Designing a minibinder for a FlgO domain-containing protein

The surface covered by this binder was a stretch of β-sheet and its bordering loops on a FlgO domain-containing protein from Gammaproteobacteria. It was largely nonpolar in the middle, with polar and charged groups around the rim. All structures and effects described here came from computation, and none from experiment.

Target sequence: MGCSLPVRDQNLVTASYKAADALIAGAKELHLLDEQPRKNGIYTQQPILITSFVNIDDLQQSSTFGRIIGEQIGSRIAQQGYKVIEMKMRTGSIFVQEHTGELVLSRELREISYQHDAYAVVVGTYADSKDSAYVTAKLVRAKDSVVLSSYDYKVAVGPDTKQMLRKKR

Starting binder, 64 residues: SEMRREAKKMSPEEKFVLIAILATLVELAEKLRSRRLVRKYKRIFDEMFGGDPEAIRIFNRVPN

Computed backbone of the complex, before any changes:
């Protein structure tokens, strides 16, 4: 128990799919999402937006981890029949340019979002440590900002996940 | 401020997403007991949206 063994990577797909399922189930239990979001190949509910998950220590830096988690959660939600639109977020280089860094992030969000009429957004944030990444995901309704569902989880950080958490090396 | 000017150019959907992210970052910072990060993200919110009642409503509602 005292000496550490190498931390093994957790299957991110499994963890992300569980998170997506928890978000959707929580909202459906409260009747805040359509039970049949697609009928005869046609979506009956407005889109759910999702973007890369954001590291609490560096809003301006992207990581492969934050991008992968967002993509996997979005993919799982889409598998359940919801229309999912992935918003592109440029990395922290957007926020690094002087005091107008947030400008570039806003521009990319603006270009994507004005083409939608979203029902809700999945927002996600994470904090990483040596052996773990702590992830918070929320499904927030656009019209009134009500959190329809929320899910916190922990991911073991082994060598592959540690690489994903690093800024492009 | 420059951040305020750029925030005014955002669509309602863009504002909503960014405000929701900022609120969630504050909540996580509180769970981590980092006063510095709480102040950082609250300051960013205030600089971008501080005079906008709709933004304040979103920021306060998404979580604490």
């Amino acid at each position: 128990m005292g000496c550490s063994l190498p931390v093994r990577d957790q299957n991110l797909v499994t963890a992300s799919y569980k998170a997506a399922d928890a978000l959707i189930a929580g909202a459906k239990e409260l009747h805040l999402l359509d039970e049949q979001p697609r009928k005869n190949g046609i979506y009956t509910q407005q889109p759910i937006l999702i973007t890369s998950f954001v590291n609490i220590d560096d809003l301006q830096q992207s990581s492969t981890f934050g991008r992968i988690i967002g993509e996997q959660i979005g993919s799982r939600i889409a598998q359940q029949g919801y229309k999912v639109i992935e918003m592109k977020m440029r990395t922290g280089s957007i926020f690094v340019q002087e005091h107008t860094g947030e400008l570039v992030l806003s521009r990319e969000l603006r270009e994507i979002s004005y083409q939608h009429d979203a029902y809700a957004v999945v927002v996600g944030t994470y904090a990483d440590s040596k052996d773990s990444a702590y992830v918070t995901a929320k499904l927030v309704r656009a019209k009134d900002s009500v959190v329809l569902s929320s899910y916190d989880y922990k991911v073991a950080v082994g060598p592959d996940t540690k690489q994903m958490l690093r800024k492009k090396r | 401020s420059e951040m305020r000017r750029e925030a005014k150019k955002m669509s309602p959907e863009e504002k909503f997403v960014l405000i929701a992210i900022l609120a969630t970052l504050v909540e996580l910072a509180e769970k981590l007991r980092s006063r510095r990060l709480v102040r950082k993200y609250k300051r960013i919110f205030d600089e971008m949206f501080g005079g906008d009642p709709e933004a304040i409503r979103i920021f306060n509602r998404v979580p604490n």

The binder's second helix lay across the sheet, with Phe16, Val17, Ala20 and Ile21 facing the patch around target Val121 and Val123. Its third helix met the target's Ile56 loop, and its fourth reached target Ser145. Each candidate was compared with the baseline, the best design up to that point. Edits always refer to the binder.

1. Assuming the binder acquired E6V/F16V, the complex was predicted to be less stable. Binder Phe16 had rested against target Val121, Val140, Arg141, Ala142 and Ser145, whereas valine only grazed Val121 and Ala142. Since Glu6, in the first helix, had hardly reached the target, the missing ring was the likelier cause.

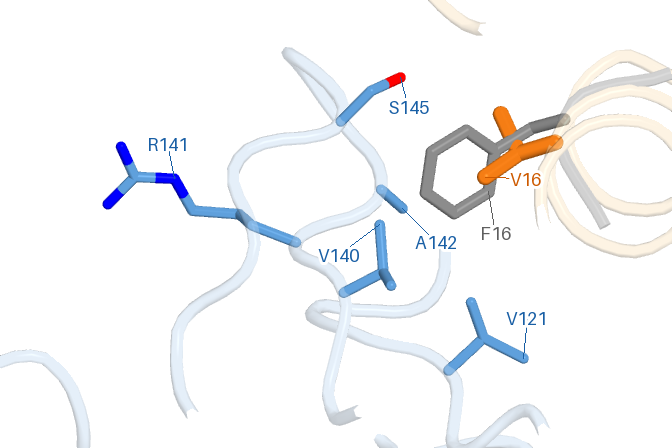
F16V is shown with the old side chain in gray, the new one in orange, and target Val121, Val140, Ala142 and Ser145 in blue. The close-ups each come from a single predicted structure, whose polar contacts are dashed; the text counts only contacts that most of the models share.

2. Here E6D/L32I was examined, and predicted binding was essentially unaffected. Binder position 6 lost a faint contact with target Leu103, and Ile32 made less contact with target Ile56 than leucine had. These contacts may have mattered little, or small gains elsewhere made up for them. The baseline stood.

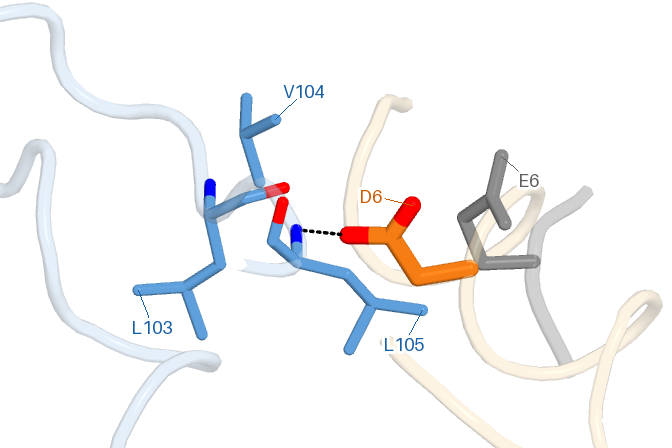
E6D is shown with target Leu103, Val104 and Leu105.

3. The E6R/I44S variant was expected to bind less tightly than the baseline. Binder Arg6 reached target Val104, and Ser44 in the third helix brushed target Leu103. However, binder Glu13 lost its hydrogen bond to the backbone of target Ala118, and binder Val17 left target Met87 and Val121. Peripheral gains apparently did not repay central losses.

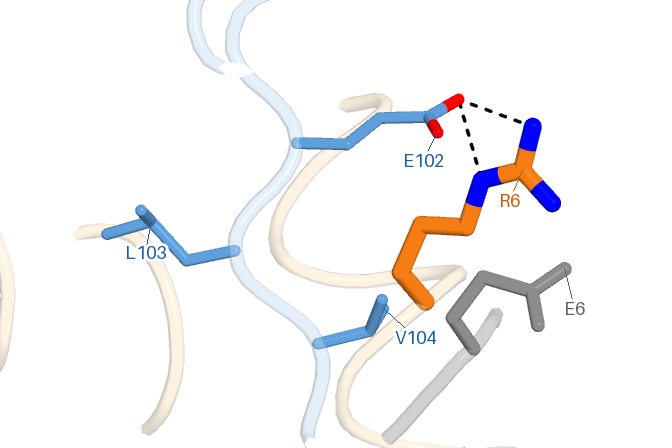
E6R appears with target Glu102, Leu103 and Val104.

4. Given E13R/L25M, the model expected roughly unaltered binding. Despite the reversed charge, binder Arg13 stayed against target Leu49 and His116 and found other backbone hydrogen bonds, suggesting that reach mattered more than charge. Binder Met25 kept leucine's partners and added target Leu59, which binder Tyr41 lost. Neither edit was kept.

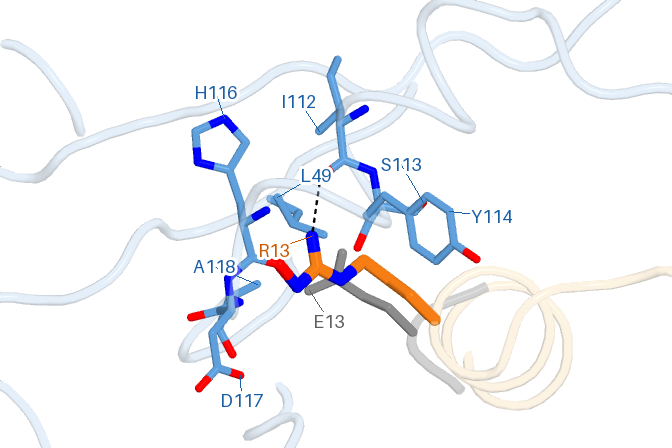
E13R is drawn among target Leu49, Ser113, His116 and Ala118.

5. The prediction for E6K/M10Q was a setback. Neither Lys6 nor Gln10, in the binder's first loop, held a lasting contact, so local chemistry did not explain it. The effect may have been indirect, as binder Glu13 lost its bond to target Ala118 and binder Ala20 left target Val123.

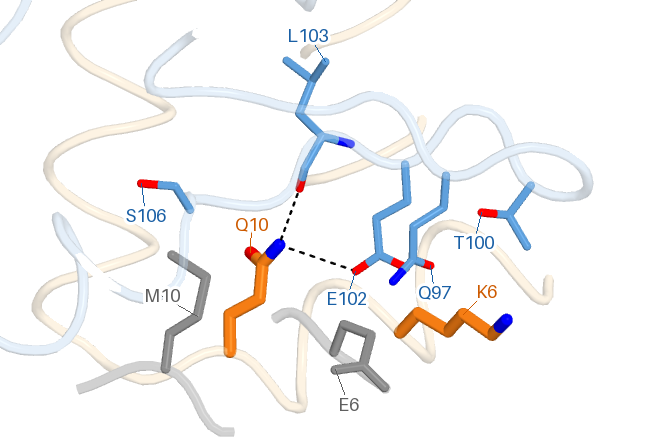
E6K/M10Q is shown with target Gln97, Glu102, Leu103 and Ser106.

6. With A20I/T24K/L25I/Y41W, the complex was predicted to be far less stable. Binder Ala20, Thr24 and Leu25 had lain over target Val123 and Thr125, while binder Tyr41 had hydrogen-bonded to the backbone of target Ile56. The edited binder could not be placed reliably. Crowding was plausible, but no single edit could be blamed.

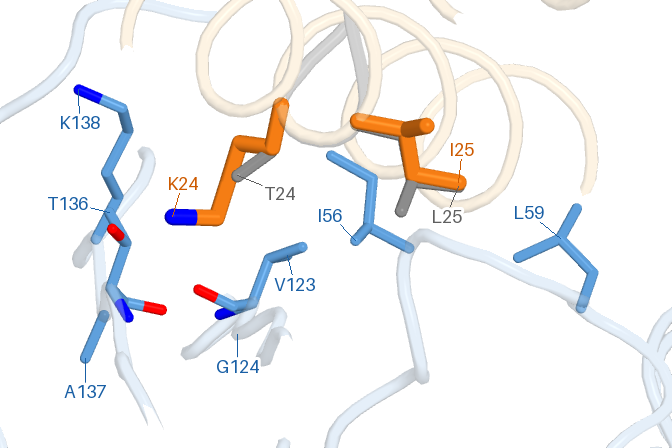
T24K/L25I appears with target Ile56, Val123, Thr136 and Lys138.

7. When E13D/I44V was examined, computed binding was diminished. Binder position 44 had no lasting contact before or after. Asp13 kept the charge of glutamate but was a methylene shorter; it only skimmed target Leu49 and His116 and no longer bonded to Ala118. This again pointed to reach.

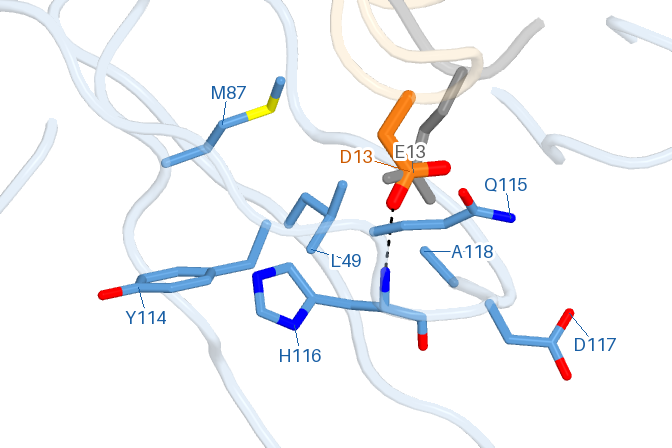
E13D is drawn with target Leu49, His116 and Ala118.

8. The A29Y/L37V variant was expected to bind far less tightly. Binder Leu37, in the third helix, had leaned on target Ile56, with binder Ala29 just in range of it. A bulky ring and a β-branched residue less suited to a helix may have disturbed this corner, but no dependable structure emerged to show it.

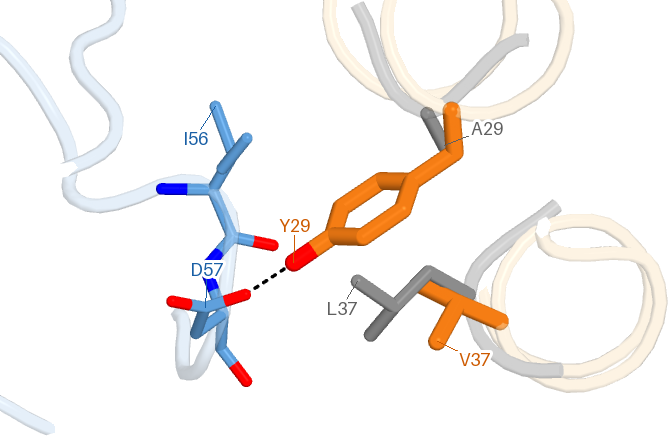
A29Y/L37V is shown with target Ile56 and Asp57.

9. Given E2D/L37N, the model expected improved binding. Binder Asn37 preserved the contact with target Ile56 and added a hydrogen bond to Asp57, something leucine's side chain cannot do. Position 2 stayed clear of the target, making the new amide the likelier cause, though it was not tested alone. Both edits entered the baseline.

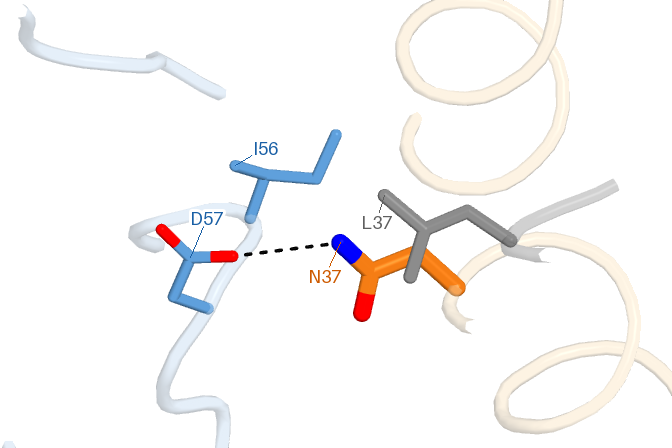
L37N appears with target Ile56 and Asp57.

10. The prediction for E6M/L18M/L28F/N37L was a neutral change. Binder Met6 settled against target Ile94 and Leu105, binder Met18 against target Met89 and Thr91, and binder Phe28 extended to target Ala127 and Tyr134. Restoring Leu37 removed the hydrogen bond to target Asp57, so gains and losses may have cancelled. The baseline was retained.

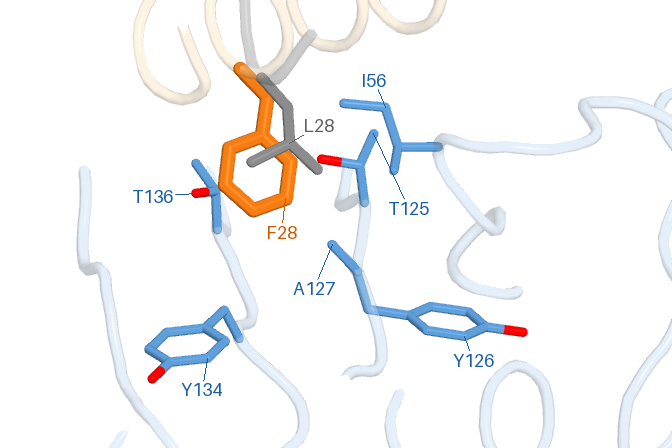
L28F is drawn among target Ile56, Tyr126, Ala127 and Tyr134.

11. Assuming the binder acquired L25F/A29V/K40N/Y41F, the modelled complex was far less stable. All four positions had faced the target's Ile56 loop. Phe41 lacked tyrosine's hydrogen-bonding hydroxyl, and positions 25 and 29 grew bulkier. Either could have mattered, but the binder's placement was too uncertain to tell.

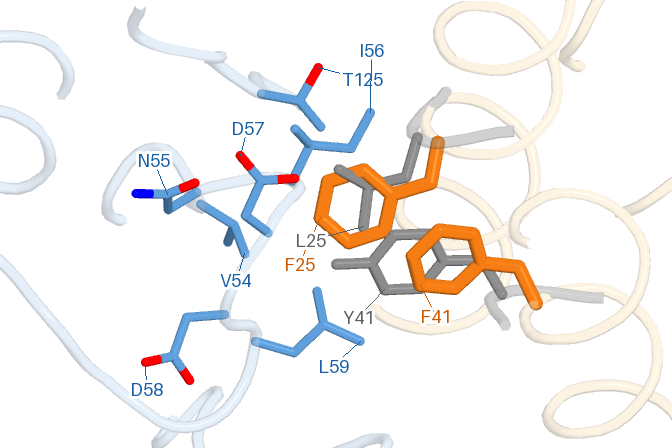
L25F/Y41F is shown with target Val54, Ile56, Leu59 and Thr125.

12. Here E14W/F16V/L22N/R43N was examined, and predicted binding was greatly diminished. Binder Trp14 gained contacts with target Leu109, Ile112 and Ser113, while binder positions 22 and 43 remained marginal. Val16 again fell short of the patch around target Val121 and Ala142. The parallel with candidate 1 suggested that losing this ring was costly.

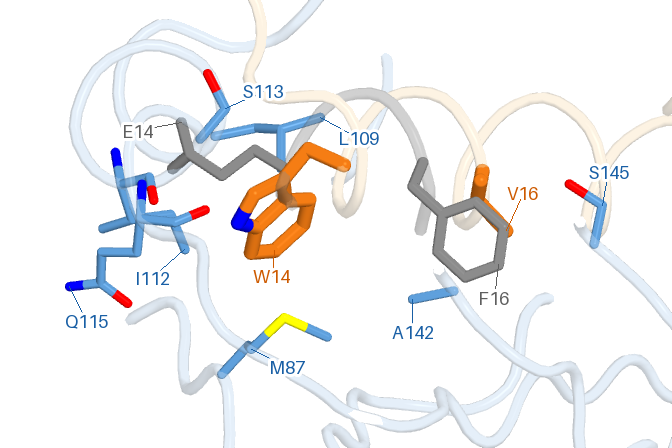
E14W/F16V appears with target Met87, Ile112, Ala142 and Ser145.

13. The L25Q/K40E variant was expected to bind much less tightly. Binder Gln25 hydrogen-bonded to target Thr125 and the Asn55 backbone but lost leucine's contact with Val54. K40E put a negative charge where lysine had brushed the acidic target Asp57. A poor fit of glutamine, charge repulsion or both could have outweighed the new bonds.

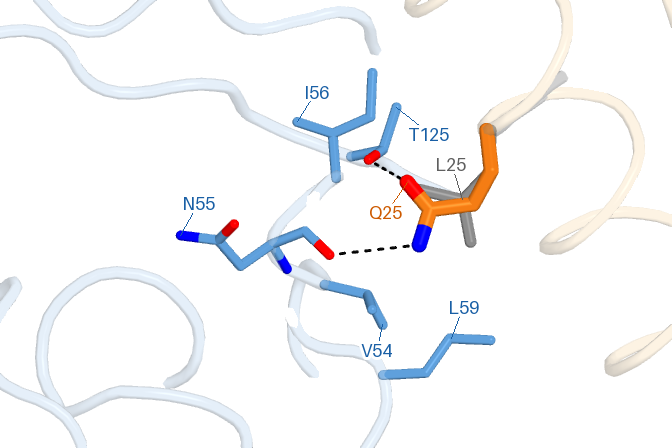
L25Q is drawn with target Val54, Asn55, Ile56 and Thr125.

14. Given E6M/V17A/L28F/N37K, the model expected sharply diminished binding. Binder Met6 met target Thr91, Phe28 spread as before, and Lys37 formed a salt bridge with target Asp57. Binder Ala17, however, scarcely reached target Met87, Met89 and Val121, which valine had covered. A gap in this nonpolar center was the most plausible cause.

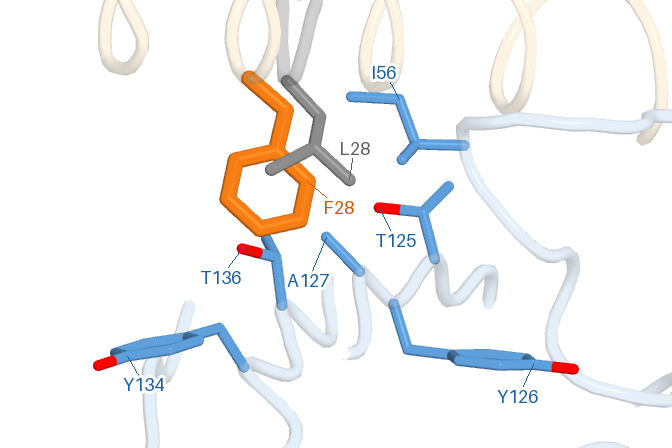
L28F is shown with target Ile56, Thr125, Ala127 and Tyr134.

15. The prediction for M3I/A20L was little change. Binder Ile3 added target Leu105, and binder Leu20 added target Val140. Meanwhile binder Phe16 lost Val140 and binder Ile21 lost target Val123, so the larger residue at 20 seemed mainly to displace its neighbors. Neither edit was carried forward.

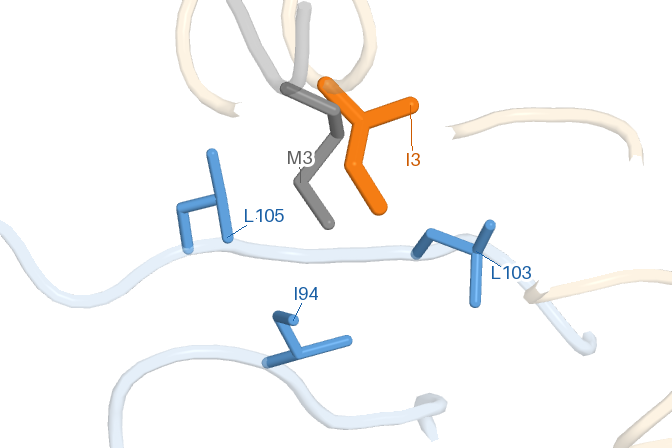
M3I appears with target Ile94, Leu103 and Leu105.

16. With L28F/K31R, the complex was predicted to be more stable. Binder Phe28 kept leucine's contacts with target Ile56, Thr125 and Tyr126 and also covered Ala127, Tyr134 and Thr136. Binder Arg31 retained the salt bridge to target Asp152 and added a hydrogen bond to Thr136. A flat ring suits a sheet surface, and arginine's broad tip can serve several partners. Earlier candidates containing L28F had brought no gain, so the credit belonged to the pair, which joined the baseline.

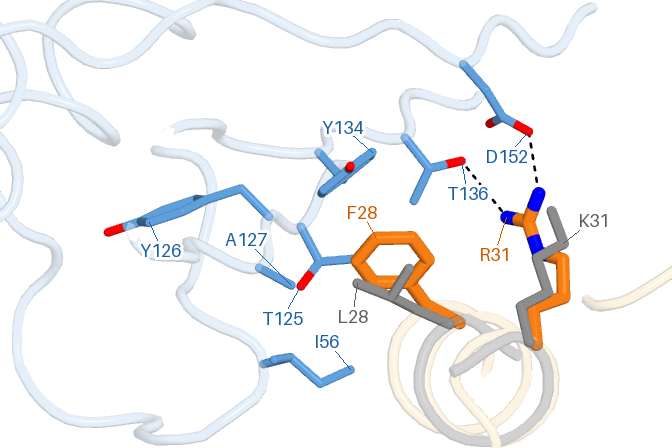
L28F/K31R is drawn with target Ala127, Tyr134, Thr136 and Asp152.

17. When M3L/E6M/L25N/P63A was examined, computed binding was enhanced. Binder Asn25 gave up target Val54 but stayed against Ile56 and Thr125 and hydrogen-bonded to the latter. Binder Met6 met target Ile94, while Leu3 and Ala63 held no lasting contact. Next to Ala63, the backbone of binder Val62 gained a hydrogen bond to target Lys138. The contributions could not be separated, but polarity at position 25 was evidently not enough to explain candidate 13. All four edits were kept.

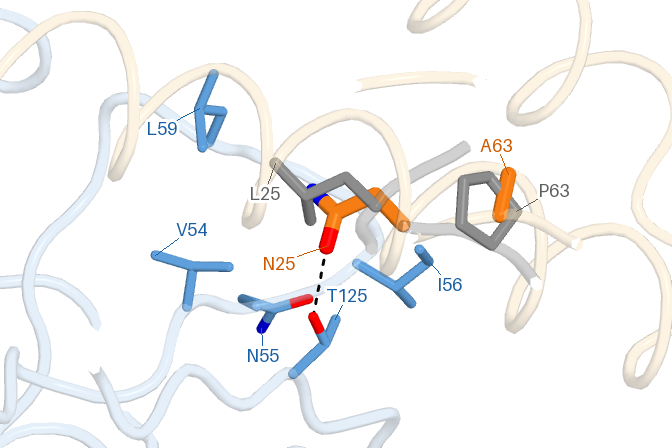
L25N/P63A is shown with target Val54, Ile56 and Thr125.

18. The E14M/F16Y/Y41K/I58F variant was expected to bind less tightly. Binder Tyr16 added hydrogen bonds to the target backbone, and binder Phe58 added contact with target Asp144. However, Met14 forfeited the salt bridge that binder Glu14 by then made with target Arg90. Binder Lys41 kept its bond to target Ile56 but no longer lay against it, and binder Asn25 lost target Thr125. The losses apparently prevailed, and the baseline stood.

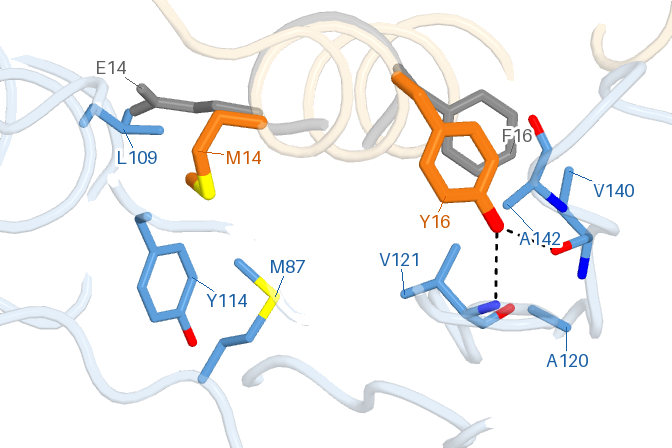
E14M/F16Y appears with target Met87, Tyr114, Val121, Val140 and Ala142.

The best design was candidate 17, which carried E2D/M3L/E6M/L25N/L28F/K31R/L37N/P63A. Its interface was modelled with confidence, and its predicted binding was far better than that of the starting binder.

Final sequence: SDLRRMAKKMSPEEKFVLIAILATNVEFAERLRSRRNVRKYKRIFDEMFGGDPEAIRIFNRVAN

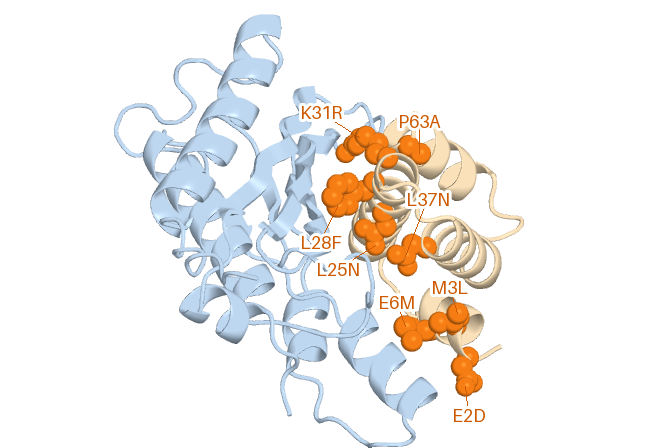
The whole final complex is shown with the target in pale blue, the binder in pale orange, and side chains that differ from the start as orange spheres.

The predictions favored a binder whose second helix kept a well-filled nonpolar center, with Phe16 and Val17 around target Val121, and Ala20 and Ile21 over target Val123. Beside it, they favored a side chain at binder position 13 long enough to hydrogen-bond to the target backbone. Binder Glu14 and Glu27 supplied salt bridges to target Arg90 and Lys138.

At the other end, the predictions favored an aromatic ring at binder position 28 together with arginine at 31, facing target Tyr134, Thr136 and Asp152. Around target Ile56, they favored designs that kept binder Tyr41 and placed short amides at 25 and 37, within bonding reach of target Thr125 and Asp57.

The changes to avoid were shorter side chains at binder positions 13, 16 and 17 and, less certainly, added bulk at 29 or an acid at 40. Because edits always came in groups, these preferences remained inferences. Across the candidates, extra contacts at the rim did not rescue predicted binding once the central ones had been weakened.